Scientist: The target is an SGNH/GDSL hydrolase family protein from Chloroflexota, possibly just one domain of it: MDKLAVLSVGDSTHLGFGKSRIYYAGMPSEKAFSIVQRKWEFPYQGFAWNLFYPKEQSKITIDGVNILVENVAPDEIRLRL

The starting binder is an antibody Fv: VH: QVQLQESGPGLVKPSETLSLTCTVSGFSVSRADWHWVRQAPGKGLEWLGVIAESGDTSYNTPFTSRLTISVDTSKNQFSLKLSSVTAADTAVYYCAREDDGSFDHWGQGTLVTVSS VL: EIVLTQSPDFQSVTPKEKVTITCRASQSILIFLHWYQQKPDQSPKLLIKHAAVLQSGIPSRFSGSGSGTDFTLTINSLEAEDAATYYCQQFHQLPVTFGQGTKLEIK

Here is the predicted structure of the unmutated complex.
């Protein structure tokens, strides 16, 4: 279960069946990066969250999925799911 | 190539039902969420409603009592019915495919005029 | 309901100039703001989704930025074919809403 996702700002990847989609939202500072989590529920009541992480954090968990953060840059993030 | 094409009567009498069909080609109608948007002459875009991949619908508040959106998978089409129309319903009607919140494909639009 | 307010409503511009159009949301919509171009007698065309993702086939002179409530569409070095009406659209929540539009004309 080793999926590579390379996301420019605004790009997204799905965390799996029945799970959220995540978007790279860039770096609000030199010390943090932002992921937007979105989960669509019918009747089209989407829920979305800003998630902020220290730049150095190499492991994050979103919607029960463990994600390795391999590289963080202002315009791009490299994730392994 | 995904293409959407609106069809239906261009003239509808007041108090009657406006009925339009969007024919989808190059993509299965059962595999996306589909929207109707309209634009009165010289005015901006107004969202009418959506039918989700599940078949569930949601309508913009002014239209909840008058609007029905449905799908015919055998014809690869989805449709709009707007009952009890008035001159205020005169507009160009667009069908659109949603991709994660944005509308990446639109029909070319069809003008519907409500006039006695 | 989330109201999107565009600025300006109208702008007459000279080719080669930089044009900036803004869209302000009445509450945070995170990154879920999209931009469309509509030329006379045509359907809208998606330019940018999720604030900043340029769509395939759209010239690189178009760019988008912003998050939360304030968003910007930029045309860097305007060309004559860019004369059109531009709309922002949100789908952070239902109902889907559009801005009132910004009309660009060529001087």
């Amino acid at each position: 279960m080793d999926k590579l996702a390379v996301l420019s700002v605004g790009d997204s990847t799905h965390l799996g069946f029945g799970k959220s989609r995540i978007y790279y939202a860039g770096m609000p500072s030199e010390k943090a990066f932002s992921i937007v989590q979105r989960k669509w529920e019918f009747p089209y009541q989407g829920f979305a969250w800003n998630l902020f992480y220290p730049k150095e954090q190499s492991k994050i968990t979103i919607d029960g999925v463990n994600i390795l953060v391999e590289n963080v840059a202002p315009d791009e993030i490299r994730l392994r799911l | 190539q995904v293409q959407l094409q609106e069809s239906g009567p261009g003239l509808v009498k007041p108090s009657e039902t406006l009925s339009l069909t969007c024919t989808v080609s190059g993509f299965s109608v059962s595999r996306a969420d589909w929207h109707w948007v309209r634009q009165a002459p010289g005015k901006g875009l107004e969202w009418l409603g959506v039918i989700a991949e599940s078949g569930d619908t949601s309508y913009n508040t002014p239209f909840t009592s008058r609007l029905t959106i449905s799908v015919d998978t055998s014809k690869n089409q989805f449709s709009l019915k707007l009952s009890s129309v008035t001159a205020a319903d005169t507009a160009v009607y667009y069908c659109a495919r949603e991709d994660d919140g944005s509308f990446d494909h639109w029909g070319q639009g069809t003008l519907v005029t409500v006039s006695s | 309901e989330i109201v999107l307010t565009q600025s300006p409503d109208f702008q007459s511009v000279t080719p080669k100039e930089k044009v900036t159009i803004t869209c302000r949301a009445s509450q945070s919509i995170l990154i879920f703001l999209h931009w469309y171009q509509q030329k006379p007698d045509q359907s809208p065309k998606l330019l940018i989704k999720h604030a900043a993702v340029l769509q395939s086939g759209i010239p690189s002179r178009f760019s988008g930025s912003g998050s939360g409530t304030d968003f910007t569409l930029t045309i860097n070095s305007l060309e004559a074919e860019d004369a059109a009406t531009y709309y922002c659209q949100q789908f952070h929540q239902l109902p889907v809403t559009f801005g009132q539009g910004t009309k660009l004309e060529i001087k």

Where do they meet?

Colleague: Every structure and outcome here is a computed prediction, with nothing measured in an assay. H: and L: mark the binder's heavy and light chains, each numbered sequentially, and target residues have no prefix.

The light chain covers strands bearing Gly10, Tyr23, Val36, Arg38 and Ala48, and reaches Trp40 and Tyr44. The heavy chain meets Tyr44 and the loop residue Phe42, while H:Asp100 forms a salt bridge with Arg21.

Scientist: What does H:D56M/L:H50Y/L:H92D do?

Colleague: H:Asp56 in CDR-H2 rests on Phe42, L:His50 in CDR-L2 touches Gly10 and Tyr23, and the backbone of L:His92 in CDR-L3 hydrogen-bonds to Arg38. The variant ranks worse than the start, which remains the incumbent, our best design so far. It has no reliable placement on the target, and the three effects cannot be separated.

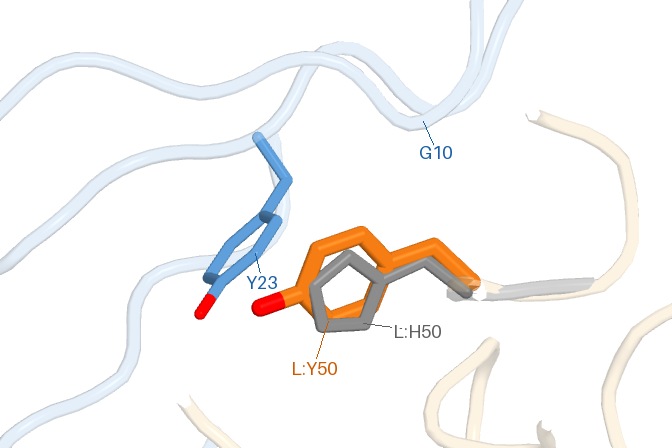
L:H50Y is overlaid on the earlier pose, with the old side chain gray, the new one orange, and target residues Gly10 and Tyr23 blue. Dashes in these pictures mark polar contacts in a single prediction; the description keeps to bonds found in a majority of the models.

Scientist: How about H:D33Q/H:E98Q/L:L30S?

Colleague: H:Asp33 in CDR-H1 lies against Tyr44 and hydrogen-bonds to it, H:Glu98 in CDR-H3 grazes the same tyrosine, and L:Leu30 in CDR-L1 touches Ala48. The combination is predicted to be harmful. Its docking is uncertain, so the cost could come from removing the negative charges, the nonpolar contact, or both.

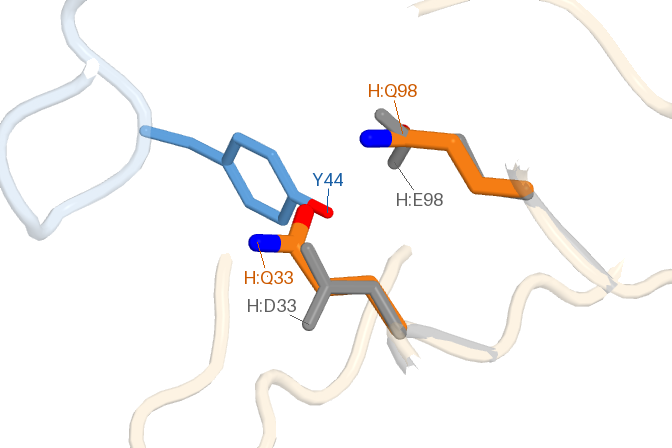
H:D33Q/H:E98Q is overlaid on the earlier pose beside Tyr44.

Scientist: And H:H35V/H:A52M/H:D56N?

Colleague: H:His35 in CDR-H1 has no consistent target contact here, while H:Ala52 and H:Asp56 in CDR-H2 both meet Phe42. This variant ranks worse. Methionine might crowd Phe42, but without a dependable structure or separate substitutions, that is a guess.

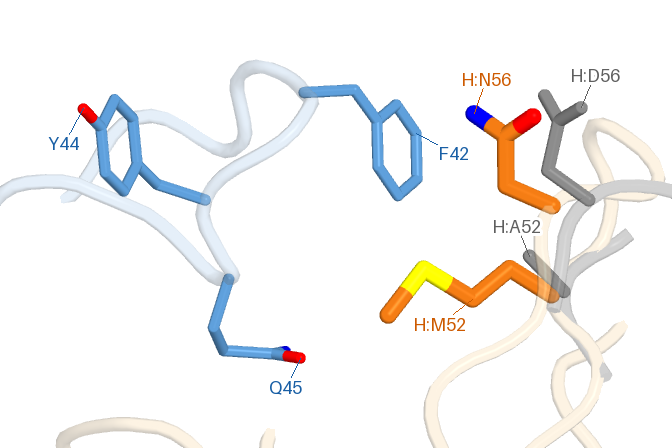
H:A52M/H:D56N is shown with Phe42, Tyr44 and Gln45.

Scientist: What happens with H:S58D alone?

Colleague: H:Ser58 in CDR-H2 makes no lasting contact with the target. Aspartate there is predicted to be harmful. The binder's position becomes uncertain, and the contacts do not explain why.

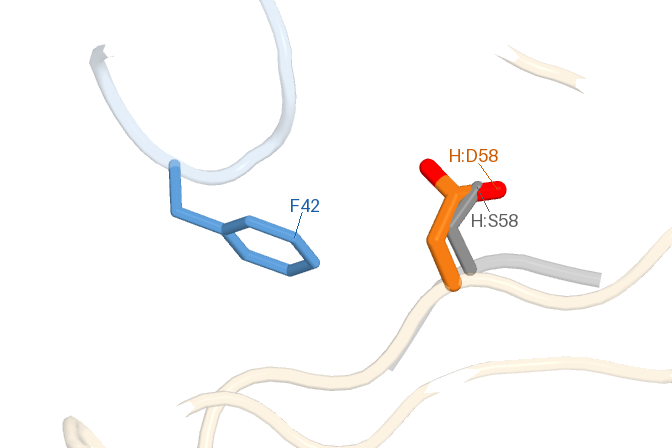
H:S58D is shown with Phe42.

Scientist: What about L:L30R?

Colleague: This replaces the leucine lying against Ala48, and it ranks worse. No trustworthy arrangement emerges. A charged side chain probably suits that nonpolar spot poorly, and the earlier variant with a polar serine there fits the same reading.

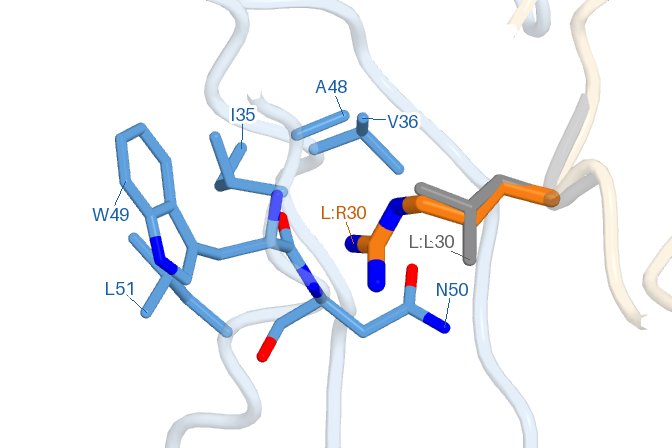
L:L30R is overlaid on the earlier pose near Val36, Ala48, Trp49 and Asn50.

Scientist: How does L:F32Y fare?

Colleague: L:Phe32 in CDR-L1 nestles among Tyr23, Val36, Arg38 and Ala48. The substitution is predicted to be harmful, and the complex cannot be modelled with confidence. Tyrosine adds only a hydroxyl, so the site may lack either room or a hydrogen-bond partner for it.

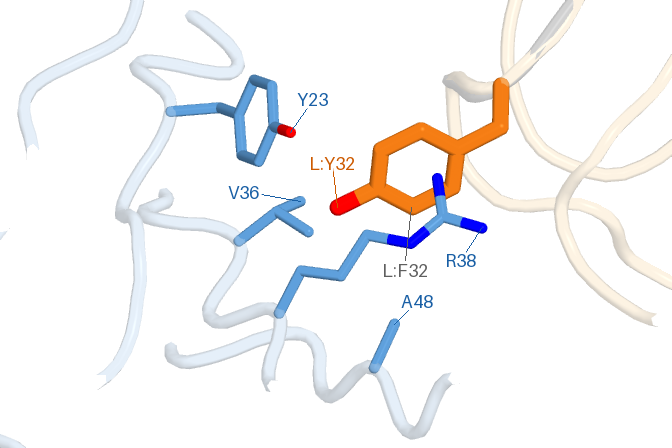
L:F32Y is overlaid on the earlier pose among Tyr23, Val36, Arg38 and Ala48.

Scientist: And L:H92F?

Colleague: L:His92 hydrogen-bonds to Arg38 through its backbone. With phenylalanine, the design ranks far better and becomes the incumbent. The same bond persists, so the contacts do not explain the gain. A nonpolar ring may help hold CDR-L3 in a suitable shape, which the earlier aspartate might not do.

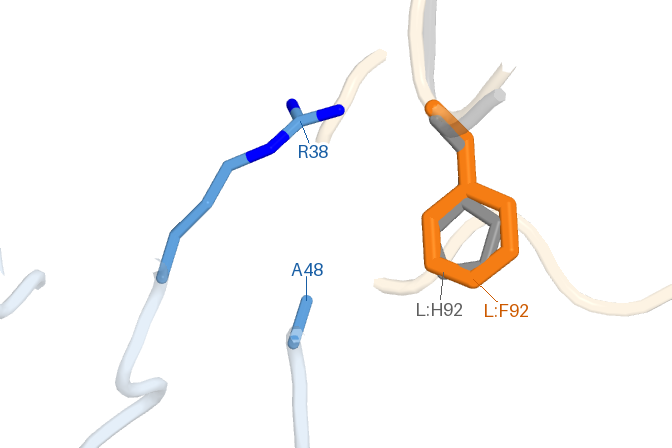
L:H92F is shown with Arg38 and Ala48.

Scientist: What comes of H:T57M/H:G101T/L:F91T?

Colleague: H:Thr57 in CDR-H2 brushes Phe42, and H:Gly101 in CDR-H3 just reaches Trp40. L:Phe91 in CDR-L3 lies against Trp40 and Tyr44, with its backbone hydrogen-bonded to Arg38. The variant ranks far worse than the incumbent. It yields no reliable complex, and this result alone cannot single out a cause.

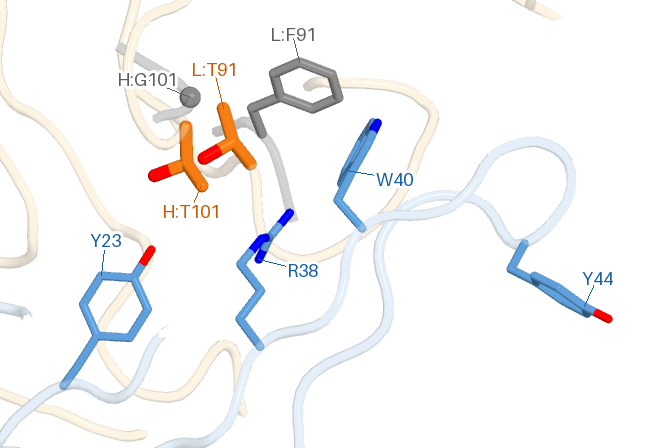
H:G101T/L:F91T is shown with Tyr23, Arg38, Trp40 and Tyr44.

Scientist: What does L:F91T do by itself?

Colleague: It removes the ring touching Trp40 and Tyr44, and is predicted to be harmful. Threonine keeps the backbone bond to Arg38, and L:Leu94 gains a contact with Gln45. That apparently does not make up for the lost aromatic packing in this background.

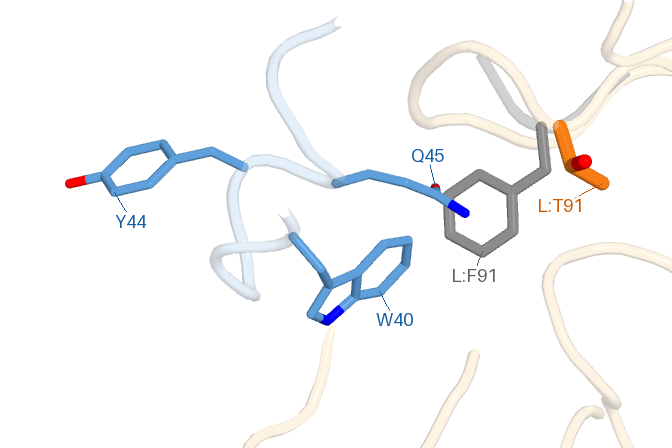
L:F91T is shown with Trp40, Tyr44 and Gln45.

Scientist: And H:G101T by itself?

Colleague: The glycine only skims Trp40. Replacing it is predicted to be very harmful. Yet threonine now touches Arg38, H:Ser58 meets Phe42, and L:His50 hydrogen-bonds to the backbone of Gly10, so added contacts are a poor guide here. Perhaps CDR-H3 needs a backbone shape that glycine allows and a branched side chain strains. This substitution could also account for much of the triple variant's loss.

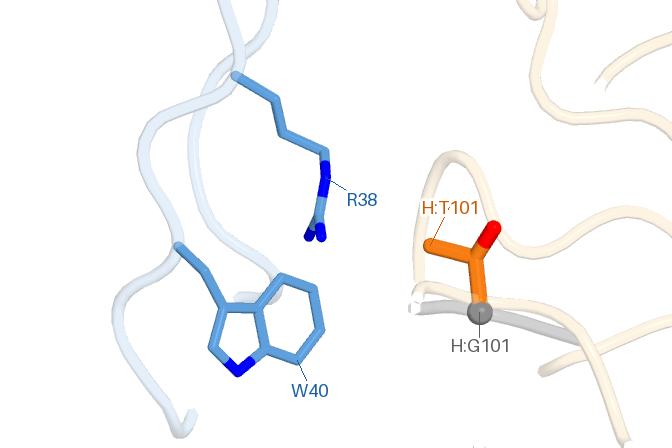
H:G101T is shown with Arg38 and Trp40.

Scientist: How about H:E98D/L:I31L/L:F91T?

Colleague: In the incumbent, H:Glu98 grazes Trp40 and Tyr44, and L:Ile31 in CDR-L1 touches Tyr23. L:Phe91 still meets Trp40 and Tyr44 and bonds to Arg38. This variant ranks better, so all three substitutions carry forward.

The shorter H:Asp98 lies against Tyr44 and hydrogen-bonds to it. L:Leu31 reaches Ala25 and Val36 as well as Tyr23, while L:Thr91 has no persistent contact in this model. Since L:F91T alone ranks worse, its partners probably outweigh or remove its cost. Aspartate may take over at Tyr44, and leucine's branching may fit the strands better, but neither is isolated.

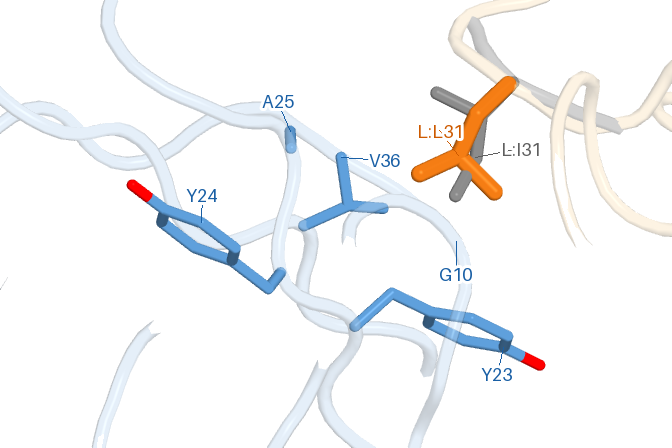
L:I31L is shown with Tyr23, Ala25, Val36 and neighbouring target residues.

Scientist: What about H:D33S?

Colleague: By now H:Asp33 makes only glancing contact with Tyr44. Serine is predicted to be helpful, and this variant becomes the incumbent. H:Ser33 has no regular target contact itself, but Phe42 gains H:Asp98 as a neighbour and loses H:Asp56. A smaller, neutral residue may ease crowding or repulsion near H:Asp98 and let the loops settle differently.

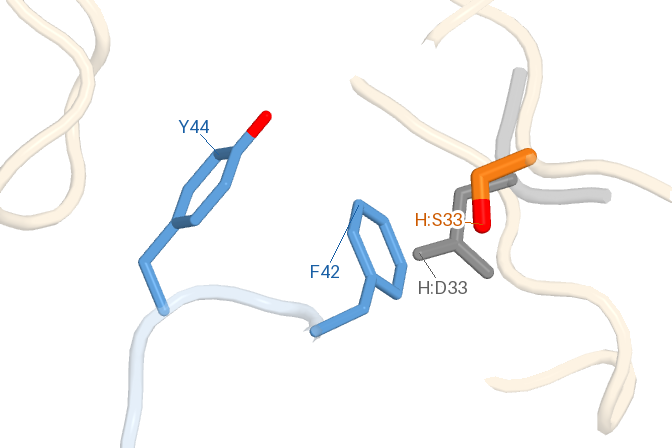
H:D33S is shown with Phe42 and Tyr44.

Scientist: How does L:H50Y fare alone?

Colleague: L:His50 sits against Gly10 and Tyr23. With tyrosine there, the design ranks far worse. The new ring touches the same residues, but H:Asp98 loses Phe42 and L:Phe92 loses its backbone bond to Arg38. The extra bulk may shift the whole binder, and could also contribute to the first variant's result.

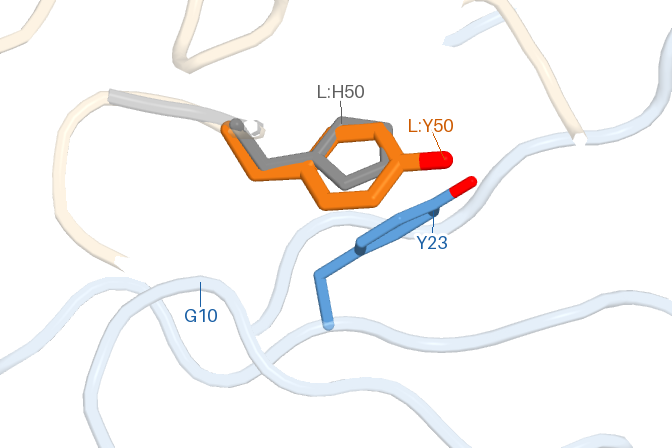
L:H50Y is shown with Gly10 and Tyr23.

Scientist: And H:D100Y/H:G101A/L:F32Y?

Colleague: H:Asp100 in CDR-H3 has the salt bridge to Arg21 and both touches and hydrogen-bonds to Tyr23, though it lies near the like-charged Glu41. H:Gly101 now has no stable contact, and L:Phe32 sits among Tyr23, Val36, Arg38 and Ala48. Together the substitutions are predicted to be very harmful, and no credible placement results. Losing the salt bridge is a plausible cause, but the variant also replaces the glycine and repeats L:F32Y, both already suspect.

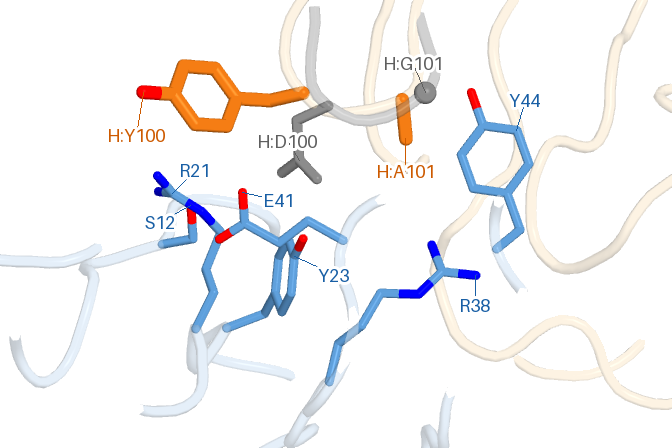
H:D100Y/H:G101A is overlaid on the earlier pose near Arg21, Tyr23, Arg38 and Glu41.

Scientist: What does H:H35G/L:V53N/L:V96T do?

Colleague: H:His35 now touches Phe42, L:Val53 in CDR-L2 rests on Gly10 and Asp11, and L:Val96 in CDR-L3 has no consistent target contact. The set is predicted to be harmless, ranking about the same, so the incumbent stays.

L:Asn53 still touches Gly10 and hydrogen-bonds to Asp11 and the backbone of Val9, while L:His50 gains a bond to the backbone of Gly10. Neither H:Gly35 nor L:Thr96 steadily engages the target, and H:Asp100 loses its salt bridge. The gains and losses may simply cancel.

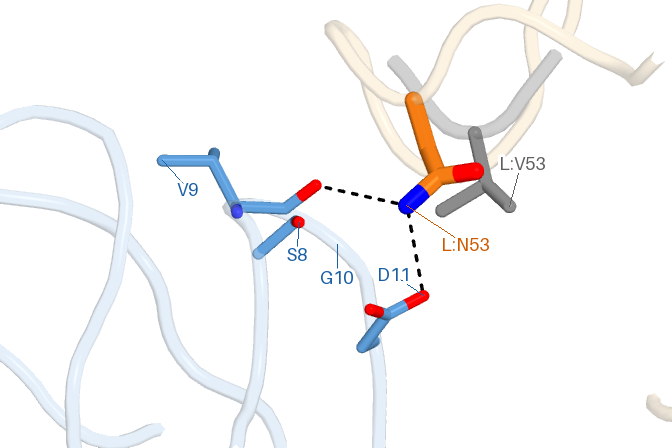
L:V53N is shown with Ser8, Val9, Gly10 and Asp11.

Scientist: Which design is best overall?

Colleague: The one carrying H:D33S/H:E98D/L:I31L/L:F91T/L:H92F, which ranks far better than the start and has a confidently predicted interface: VH: QVQLQESGPGLVKPSETLSLTCTVSGFSVSRASWHWVRQAPGKGLEWLGVIAESGDTSYNTPFTSRLTISVDTSKNQFSLKLSSVTAADTAVYYCARDDDGSFDHWGQGTLVTVSS VL: EIVLTQSPDFQSVTPKEKVTITCRASQSILLFLHWYQQKPDQSPKLLIKHAAVLQSGIPSRFSGSGSGTDFTLTINSLEAEDAATYYCQQTFQLPVTFGQGTKLEIK

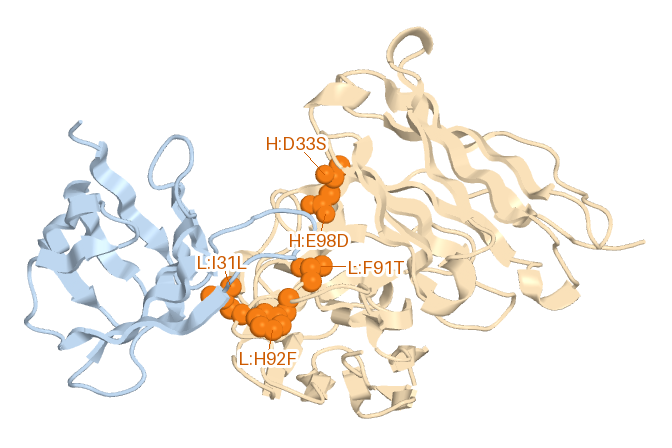
The final complex is shown with the target pale blue, the binder pale orange, and side chains that differ from the start as orange spheres.

Scientist: So what does this target want from a binder?

Colleague: The predictions favor nonpolar CDR-L1 side chains over the strands: L:Leu30 on Ala48 and Trp49, L:Leu31 on Tyr23, Ala25 and Val36, and L:Phe32 among Tyr23, Val36, Arg38 and Ala48. In the final model, Arg38 hydrogen-bonds to the backbones of L:Thr91 and L:Phe92. Phenylalanine is strongly favored over histidine at L:92, whereas threonine at L:91 is supported only alongside H:E98D/L:I31L. L:His50 and L:Val53 cover Gly10, and asparagine appears acceptable at L:53, at least in combination.

On the heavy chain, the favored design has H:Asp100 facing Arg21 and Tyr23, H:His35 and H:Asp98 against Phe42, a small neutral residue at H:33, and glycine at H:101. The predictions argue against tyrosine at L:32 or L:50, arginine at L:30, aspartate at H:58 and threonine at H:101.